# Minibinder edits against copper resistance protein C

The target is copper resistance protein C from unclassified Gammaproteobacteria.

Target sequence: MNMSFVLLIIGLGFATLCDAHAHLKDSQPADGSVVTIAPDNLVLRFSEAARVTALALHRVGEAERKLVPLPTAPAQQVTVPLSKLGPGKYVVTYRVVSVDGHIMSGELHFTIAPSARPTAPKASQDQTP

Starting binder: SAEDAFYMGQLKHVKSMKTDKEIEDYVNAMDDDVVFDWATWFVKNIKNSPKLKKAINKYKANPDTAQELKDQLAKELIKFRDQ

The two are predicted to dock like this:
């Protein structure tokens, strides 16, 4: 009697190996940035399609609040409306589920400073327009 | 569909979890509306559970019942893992 080919089934699972994890590629506002105008939206862009399963915002010194609604379908780009934000330092926390079911978490920070000079988060060396 | 592939990936991850608490924590880490979407998909595509359908309908009528929905989805996922 032949032993079953259970090993064959295990081998098929490796097909999800390469691009299973979503990582935050960029955001608007950019992580670490200082903006002079309160943004109307938060935009998150991931390296792969992901489902955002939790998203929260707080101004430093204040309680966090959930950002809703969350998209119902997986996507590489997620846009969530922001209510009127005052000046201050903000922390966004996010949790996403990648296609292989793993939860990945992260934070990004931005500052709303109406009096700040308009520059990139890192000072750019090439300024000639 | 991309949605089906996504939720199937989550089910595969659940099957790798060793304890019931891991599954409960996984479900509880998600926002209520995300759990509602997953539970709705599960009933349509995996198992037409009467208790889970009831919890889905309660959540539609009253979002304050979200914890019952999370508890019922976790119970169904535990059963799914144990198959």
């Amino acid at each position: 009697m032949n032993m079953s080919f259970v090993l064959l089934i295990i081998g098929l699972g490796f097909a999800t190996l390469c691009d299973a994890h979503a990582h935050l590629k960029d955001s608007q506002p950019a992580d670490g940035s200082v903006v002079t105008i309160a943004p109307d939206n938060l935009v998150l862009r991931f390296s792969e399609a992901a489902r955002v399963t939790a998203l929260a915002l707080h101004r430093v010194g204040e309680a966090e609040r959930k950002l809703v609604p969350l998209p119902t379908a997986p996507a590489q780009q997620v846009t969530v409306p922001l209510s009127k934000l005052g000046p201050g330092k903000y922390v966004v926390t996010y949790r996403v589920v990648s296609v292989d079911g793993h939860i990945m978490s992260g934070e990004l920070h931005f500052t709303i400073a109406p009096s700040a000079r308009p520059t990139a988060p890192k000072a750019s060396q090439d300024q000639t327009p | 569909s991309a949605e089906d592939a996504f939720y199937m990936g989550q089910l595969k991850h659940v099957k790798s979890m060793k304890t019931d608490k891991e599954i409960e924590d996984y479900v509880n880490a998600m926002d209520d509306d995300v759990v509602f979407d997953w539970a709705t998909w599960f009933v349509k595509n995996i198992k037409n559970s009467p208790k889970l359908k009831k919890a889905i309908n309660k959540y539609k009528a009253n979002p304050d019942t979200a914890q019952e929905l999370k508890d019922q989805l976790a119970k169904e996922l535990i059963k799914f893992r144990d198959q």

All structures and outcomes here reflect how a computational model saw the interface, and none was measured in a laboratory.

## Helix 1 against the target's V97 and G101

The first mutant combined Q to I at position 10 with K to E at position 54, and was predicted to bind more tightly. Like the glutamine, I10 lay against the target's V97, plausibly a better partner for a nonpolar side chain. The binder's M30 shifted from target T53 to V97 and I103. Position 54 made no lasting contact, but neither edit was tested alone. Both entered the working design.

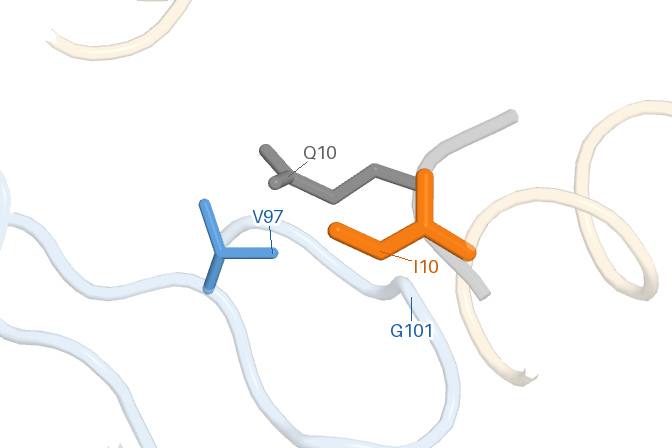
Q to I at position 10 near V97 and G101, with the old side chain gray, the new one orange and target residues blue. Here and below, any dashes link polar atoms that lie close in one sampled model; the discussion ignores those that don't recur across predictions.

With I to T at position 10 and D to E at position 33, predicted affinity fell. T10 only grazed the target's V97 and G101, and the binder's M30 returned to T53. Position 33 gave up only a marginal contact with target R51, so the smaller, more polar threonine seemed the likelier cause.

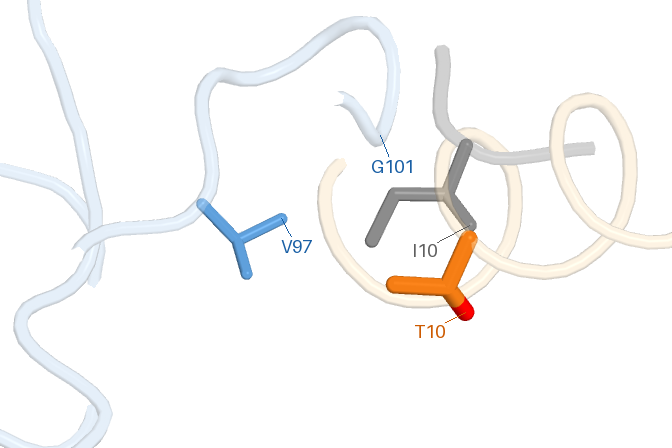
I to T at position 10, beside target V97 and G101.

H to K at position 13 was predicted to weaken binding. The histidine had rested on the target's G101 and H102, whereas the lysine kept G101 and hydrogen-bonded to H102. A flat ring may cover this surface better than a flexible, charged chain.

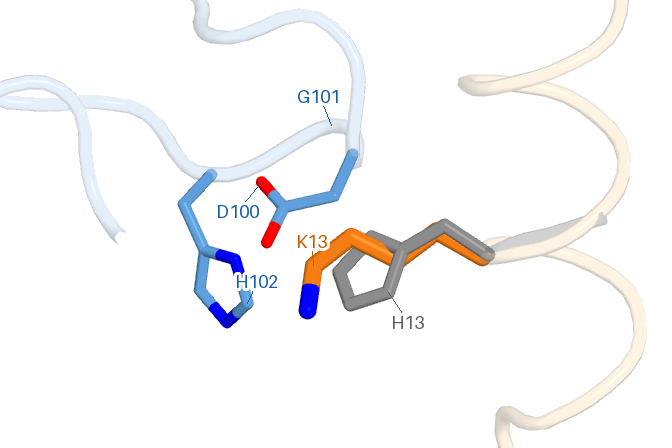
H to K at position 13 near target D100, G101 and H102, with the old binder laid onto the new pose.

## Contacts with the target's G101, T53 and R51

A mutant carrying A to R at position 2, Y to M at position 26 and D to E at position 37 was predicted to bind far more weakly. It had no reliable placement on the target. In the working design, A2 had brushed target P74, Y26 had hydrogen-bonded to the G101 backbone while touching I103, and D37 had formed a salt bridge with R51. Methionine cannot replace the tyrosine's hydroxyl, though the other edits may have contributed.

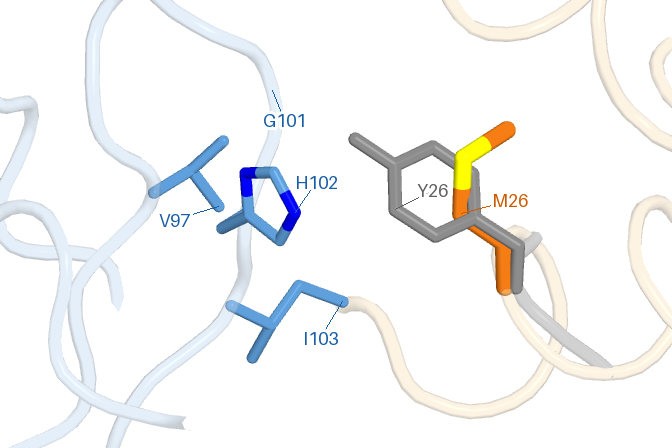
Y to M at position 26, laid onto the earlier pose near target V97, G101, H102 and I103.

Together, A to L at position 2, Y to D at position 7 and D to S at position 31 left predicted affinity about unchanged. L2 settled against target P74, and D7 replaced a hydrogen bond to R51 with a salt bridge. S31 bonded to the T53 backbone but lacked the aspartate's salt bridge to R95. The binder's I10 and M30 both left V97, so gains and losses may have cancelled. The edits were not kept.

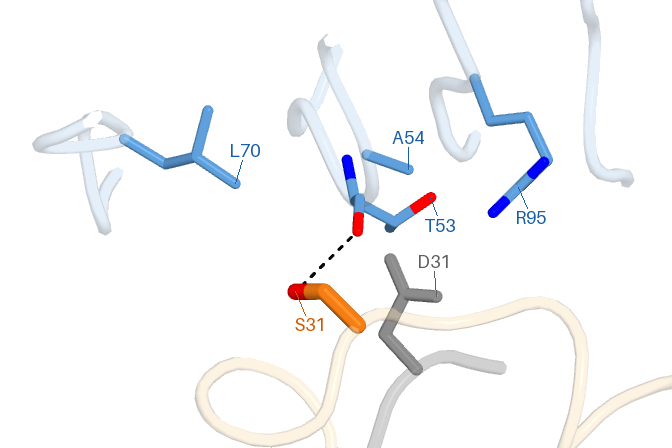
D to S at position 31, with target T53, A54, L70 and R95.

Predicted affinity dropped steeply with F to E at position 6 and D to Y at position 37. The model could not place this mutant with confidence. F6 had lain among the target's R51, P74, V97 and V99, a largely nonpolar setting that probably disfavors a carboxylate. Y37 also removed the charge that had paired with R51.

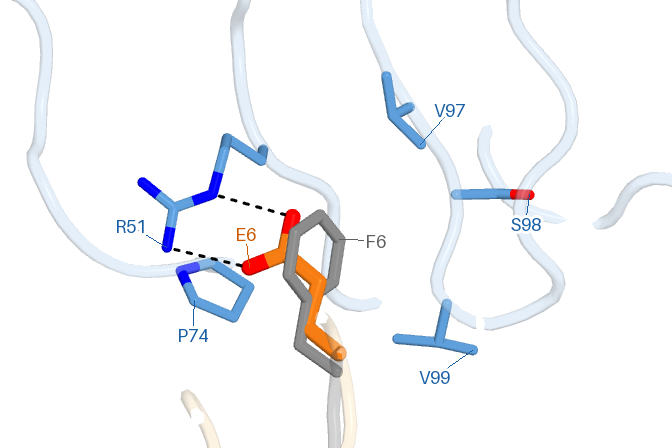
F to E at position 6, among target R51, P74, V97, S98 and V99.

Combining A to L at position 2, Y to A at position 26 and D to A at position 31 was predicted to weaken binding greatly. No dependable pose emerged. L2 had appeared earlier without a net cost, which pointed toward the alanines. They removed the ring and hydroxyl facing target G101 and I103, and the carboxylate facing T53 and R95.

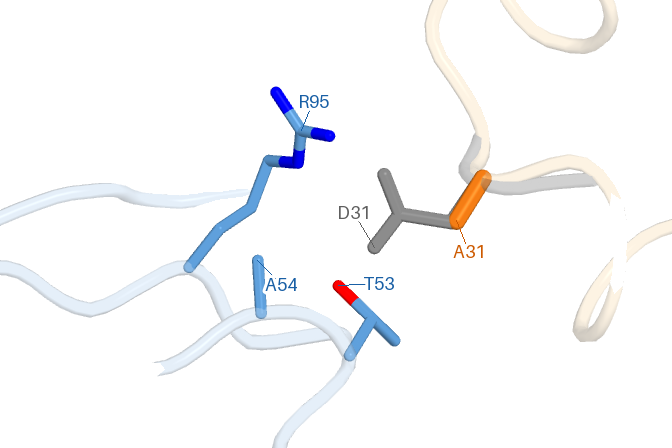
D to A at position 31, laid onto the earlier pose beside target T53, A54 and R95.

D to I at position 31, on its own, was predicted to make binding much weaker. Isoleucine could reproduce neither the aspartate's hydrogen bond to target T53 nor its salt bridge to R95. The serine mutant had managed without that bridge, however, so bulk in this binder loop may have been the problem. The pose was too uncertain to tell.

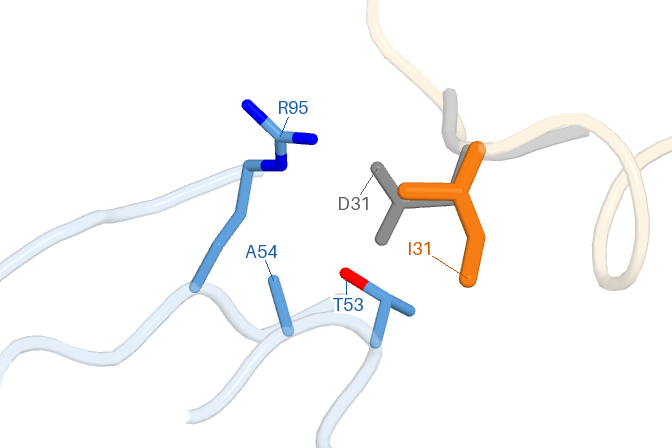
D to I at position 31, laid onto the earlier pose near target T53, A54 and R95.

## Helix 1 and the loop facing the target's T53

I to L at position 10 was predicted to strengthen binding. The side chain's contact moved from target V97 to G101. Leucine branches farther from the backbone and generally suits helices, either of which might have helped, but the contacts alone did not explain the gain. L10 joined the working design.

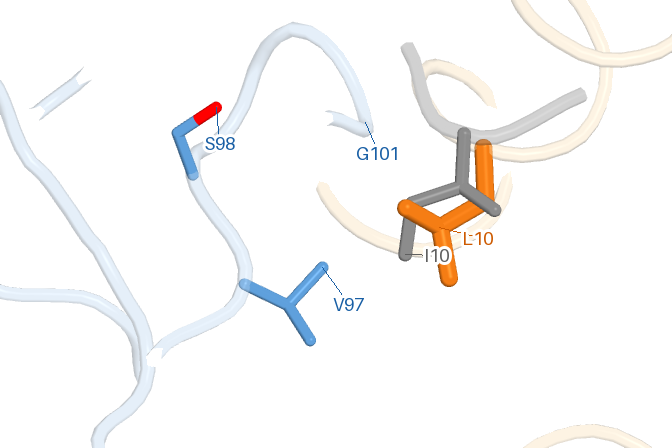
I to L at position 10, near target V97, S98 and G101.

The mutant with L to Q at position 10 and D to K at position 31 was predicted to bind far more weakly. Its position on the target was unresolved. Glutamine had been compatible with the starting interface, making lysine the stronger suspect. It put a long, positive side chain where aspartate had paired with the target's positive R95.

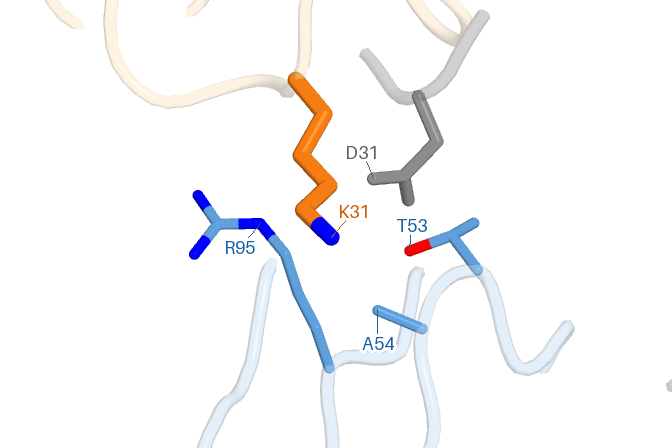
D to K at position 31, beside target T53, A54 and R95.

F to K at position 6 sharply lowered predicted affinity. Without the ring that had touched target R51, P74, V97 and V99, the model found no convincing pose. Mutants with either charge here had now fared badly, suggesting a need for nonpolar contact.

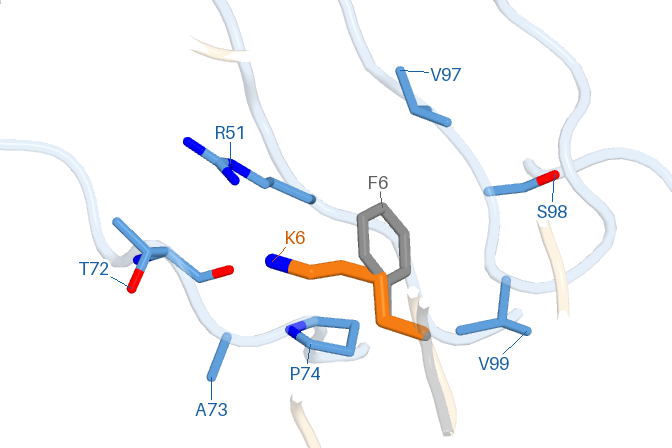
F to K at position 6, laid onto the earlier pose among target R51, P74, V97 and V99.

## The face from the target's R51 to I103

Predicted affinity rose with V to F at position 34. The valine had touched only target T53, while the phenylalanine spanned R51, T53 and V97. The binder's L10 also gained contact with V97. The larger ring probably filled unused space over these strands, and it was carried forward.

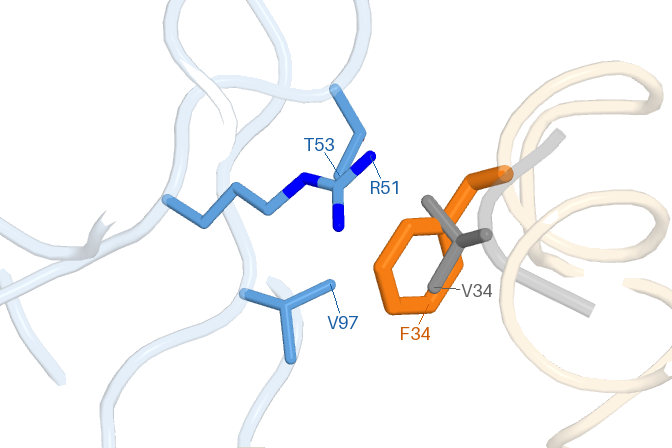
V to F at position 34, against target R51, T53 and V97.

L to N at position 10 with H to F at position 13 was predicted to weaken binding. F13 preserved the histidine's contacts with target G101 and H102. N10 merely skimmed V97, G101 and the residues between them, echoing threonine and again suggesting that a short polar residue fits poorly.

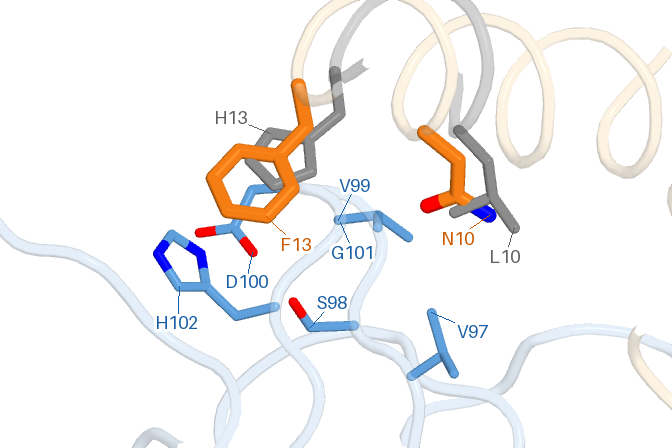
H to F at position 13 and L to N at position 10, along target V97 to H102.

Predicted affinity fell with Y to W at position 26 and F to L at position 34. Both new residues kept their predecessors' partners, including the hydrogen bond to the target's G101 backbone, and the binder's H13 gained contact with D100. However, the binder's L10 lost V97 and G101, and its M30 lost I103. The altered shapes may have loosened this neighboring packing.

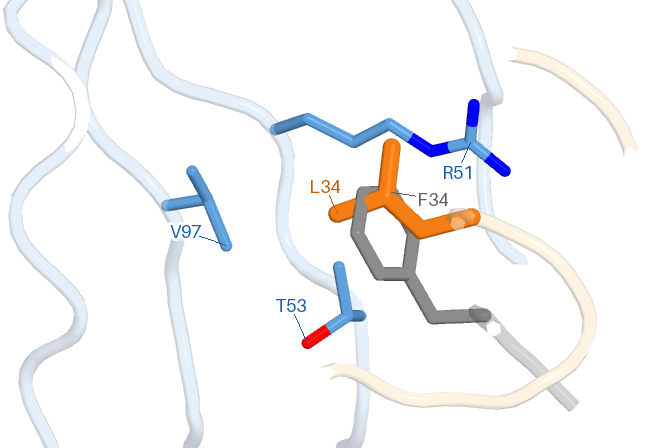
F to L at position 34, against target R51, T53 and V97.

The mutant pairing F to L at position 6 with Y to F at position 26 was predicted to bind more weakly. L6 retained target R51, P74 and V99 but missed V97. F26 stayed on I103 but, lacking a hydroxyl, lost the bond to G101. New contacts from the binder's A2 to P74 and E3 to T72 apparently did not compensate.

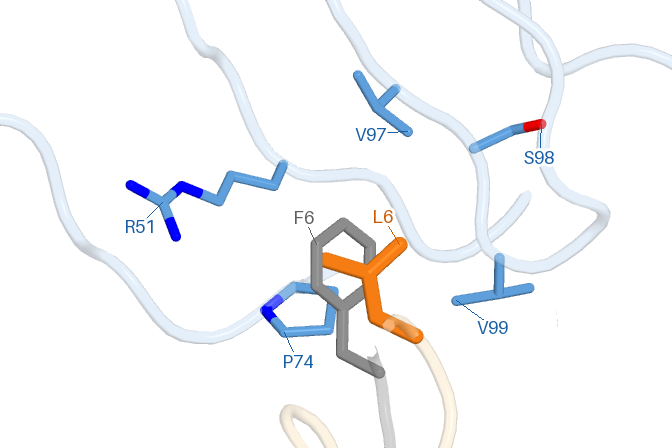
F to L at position 6, among target R51, P74, V97, S98 and V99.

L to I at position 10, I to V at position 23 and D to V at position 31 were together predicted to strengthen binding. I10 kept target V97 but left G101, and the binder's M30 gained V97. V23 had no persistent target contact. V31 rested on T53 without the aspartate's hydrogen bond or its salt bridge to R95, so those were dispensable here. Valine may fit where the larger isoleucine did not, although F34 had also arrived since that test. No edit could be credited individually, and all were kept.

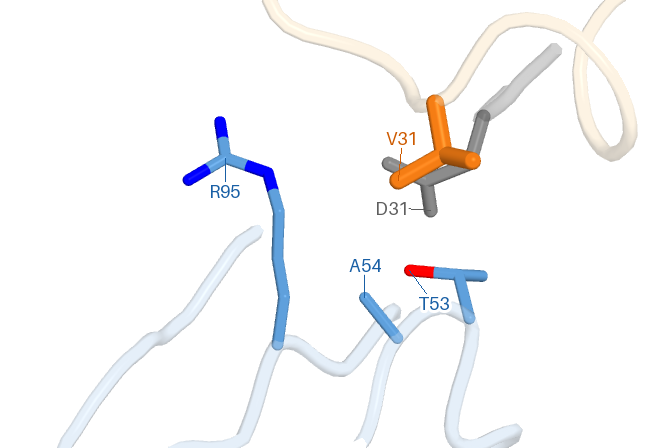
D to V at position 31, beside target T53, A54 and R95.

## The complete interface

That mutant was the best overall, with a confidently modelled interface and predicted binding far tighter than at the start. It differed from the starting binder by I10, V23, V31, F34 and E54.

Final binder: SAEDAFYMGILKHVKSMKTDKEVEDYVNAMVDDFVFDWATWFVKNIKNSPKLKEAINKYKANPDTAQELKDQLAKELIKFRDQ

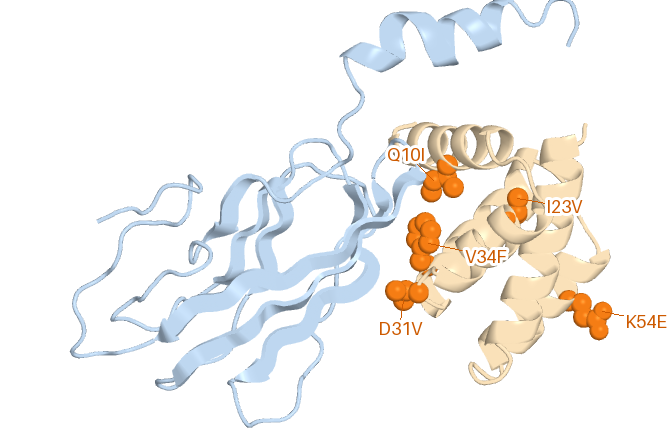
The final complex, with the target pale blue, the binder pale orange and side chains changed from the start as orange spheres.

The predictions favor nonpolar coverage of the target's V97 by binder positions 6, 10, 30 and 34. That means phenylalanine at 6 and 34, isoleucine or leucine at 10 depending on its neighbors, and methionine, never varied, at 30. They also favor Y26, whose ring covers target I103 while its hydroxyl reaches the G101 backbone, and histidine over lysine at 13, against H102. Binder Y7 and D37 supply polar partners for target R51, though neither was edited alone. Position 31, facing T53, appears to want a compact residue such as valine, aspartate or serine.

The predictions argue against a charge at position 6, short polar residues at 10, and isoleucine or lysine at 31. Every mutant that replaced Y26 also lost predicted affinity, though always alongside other edits.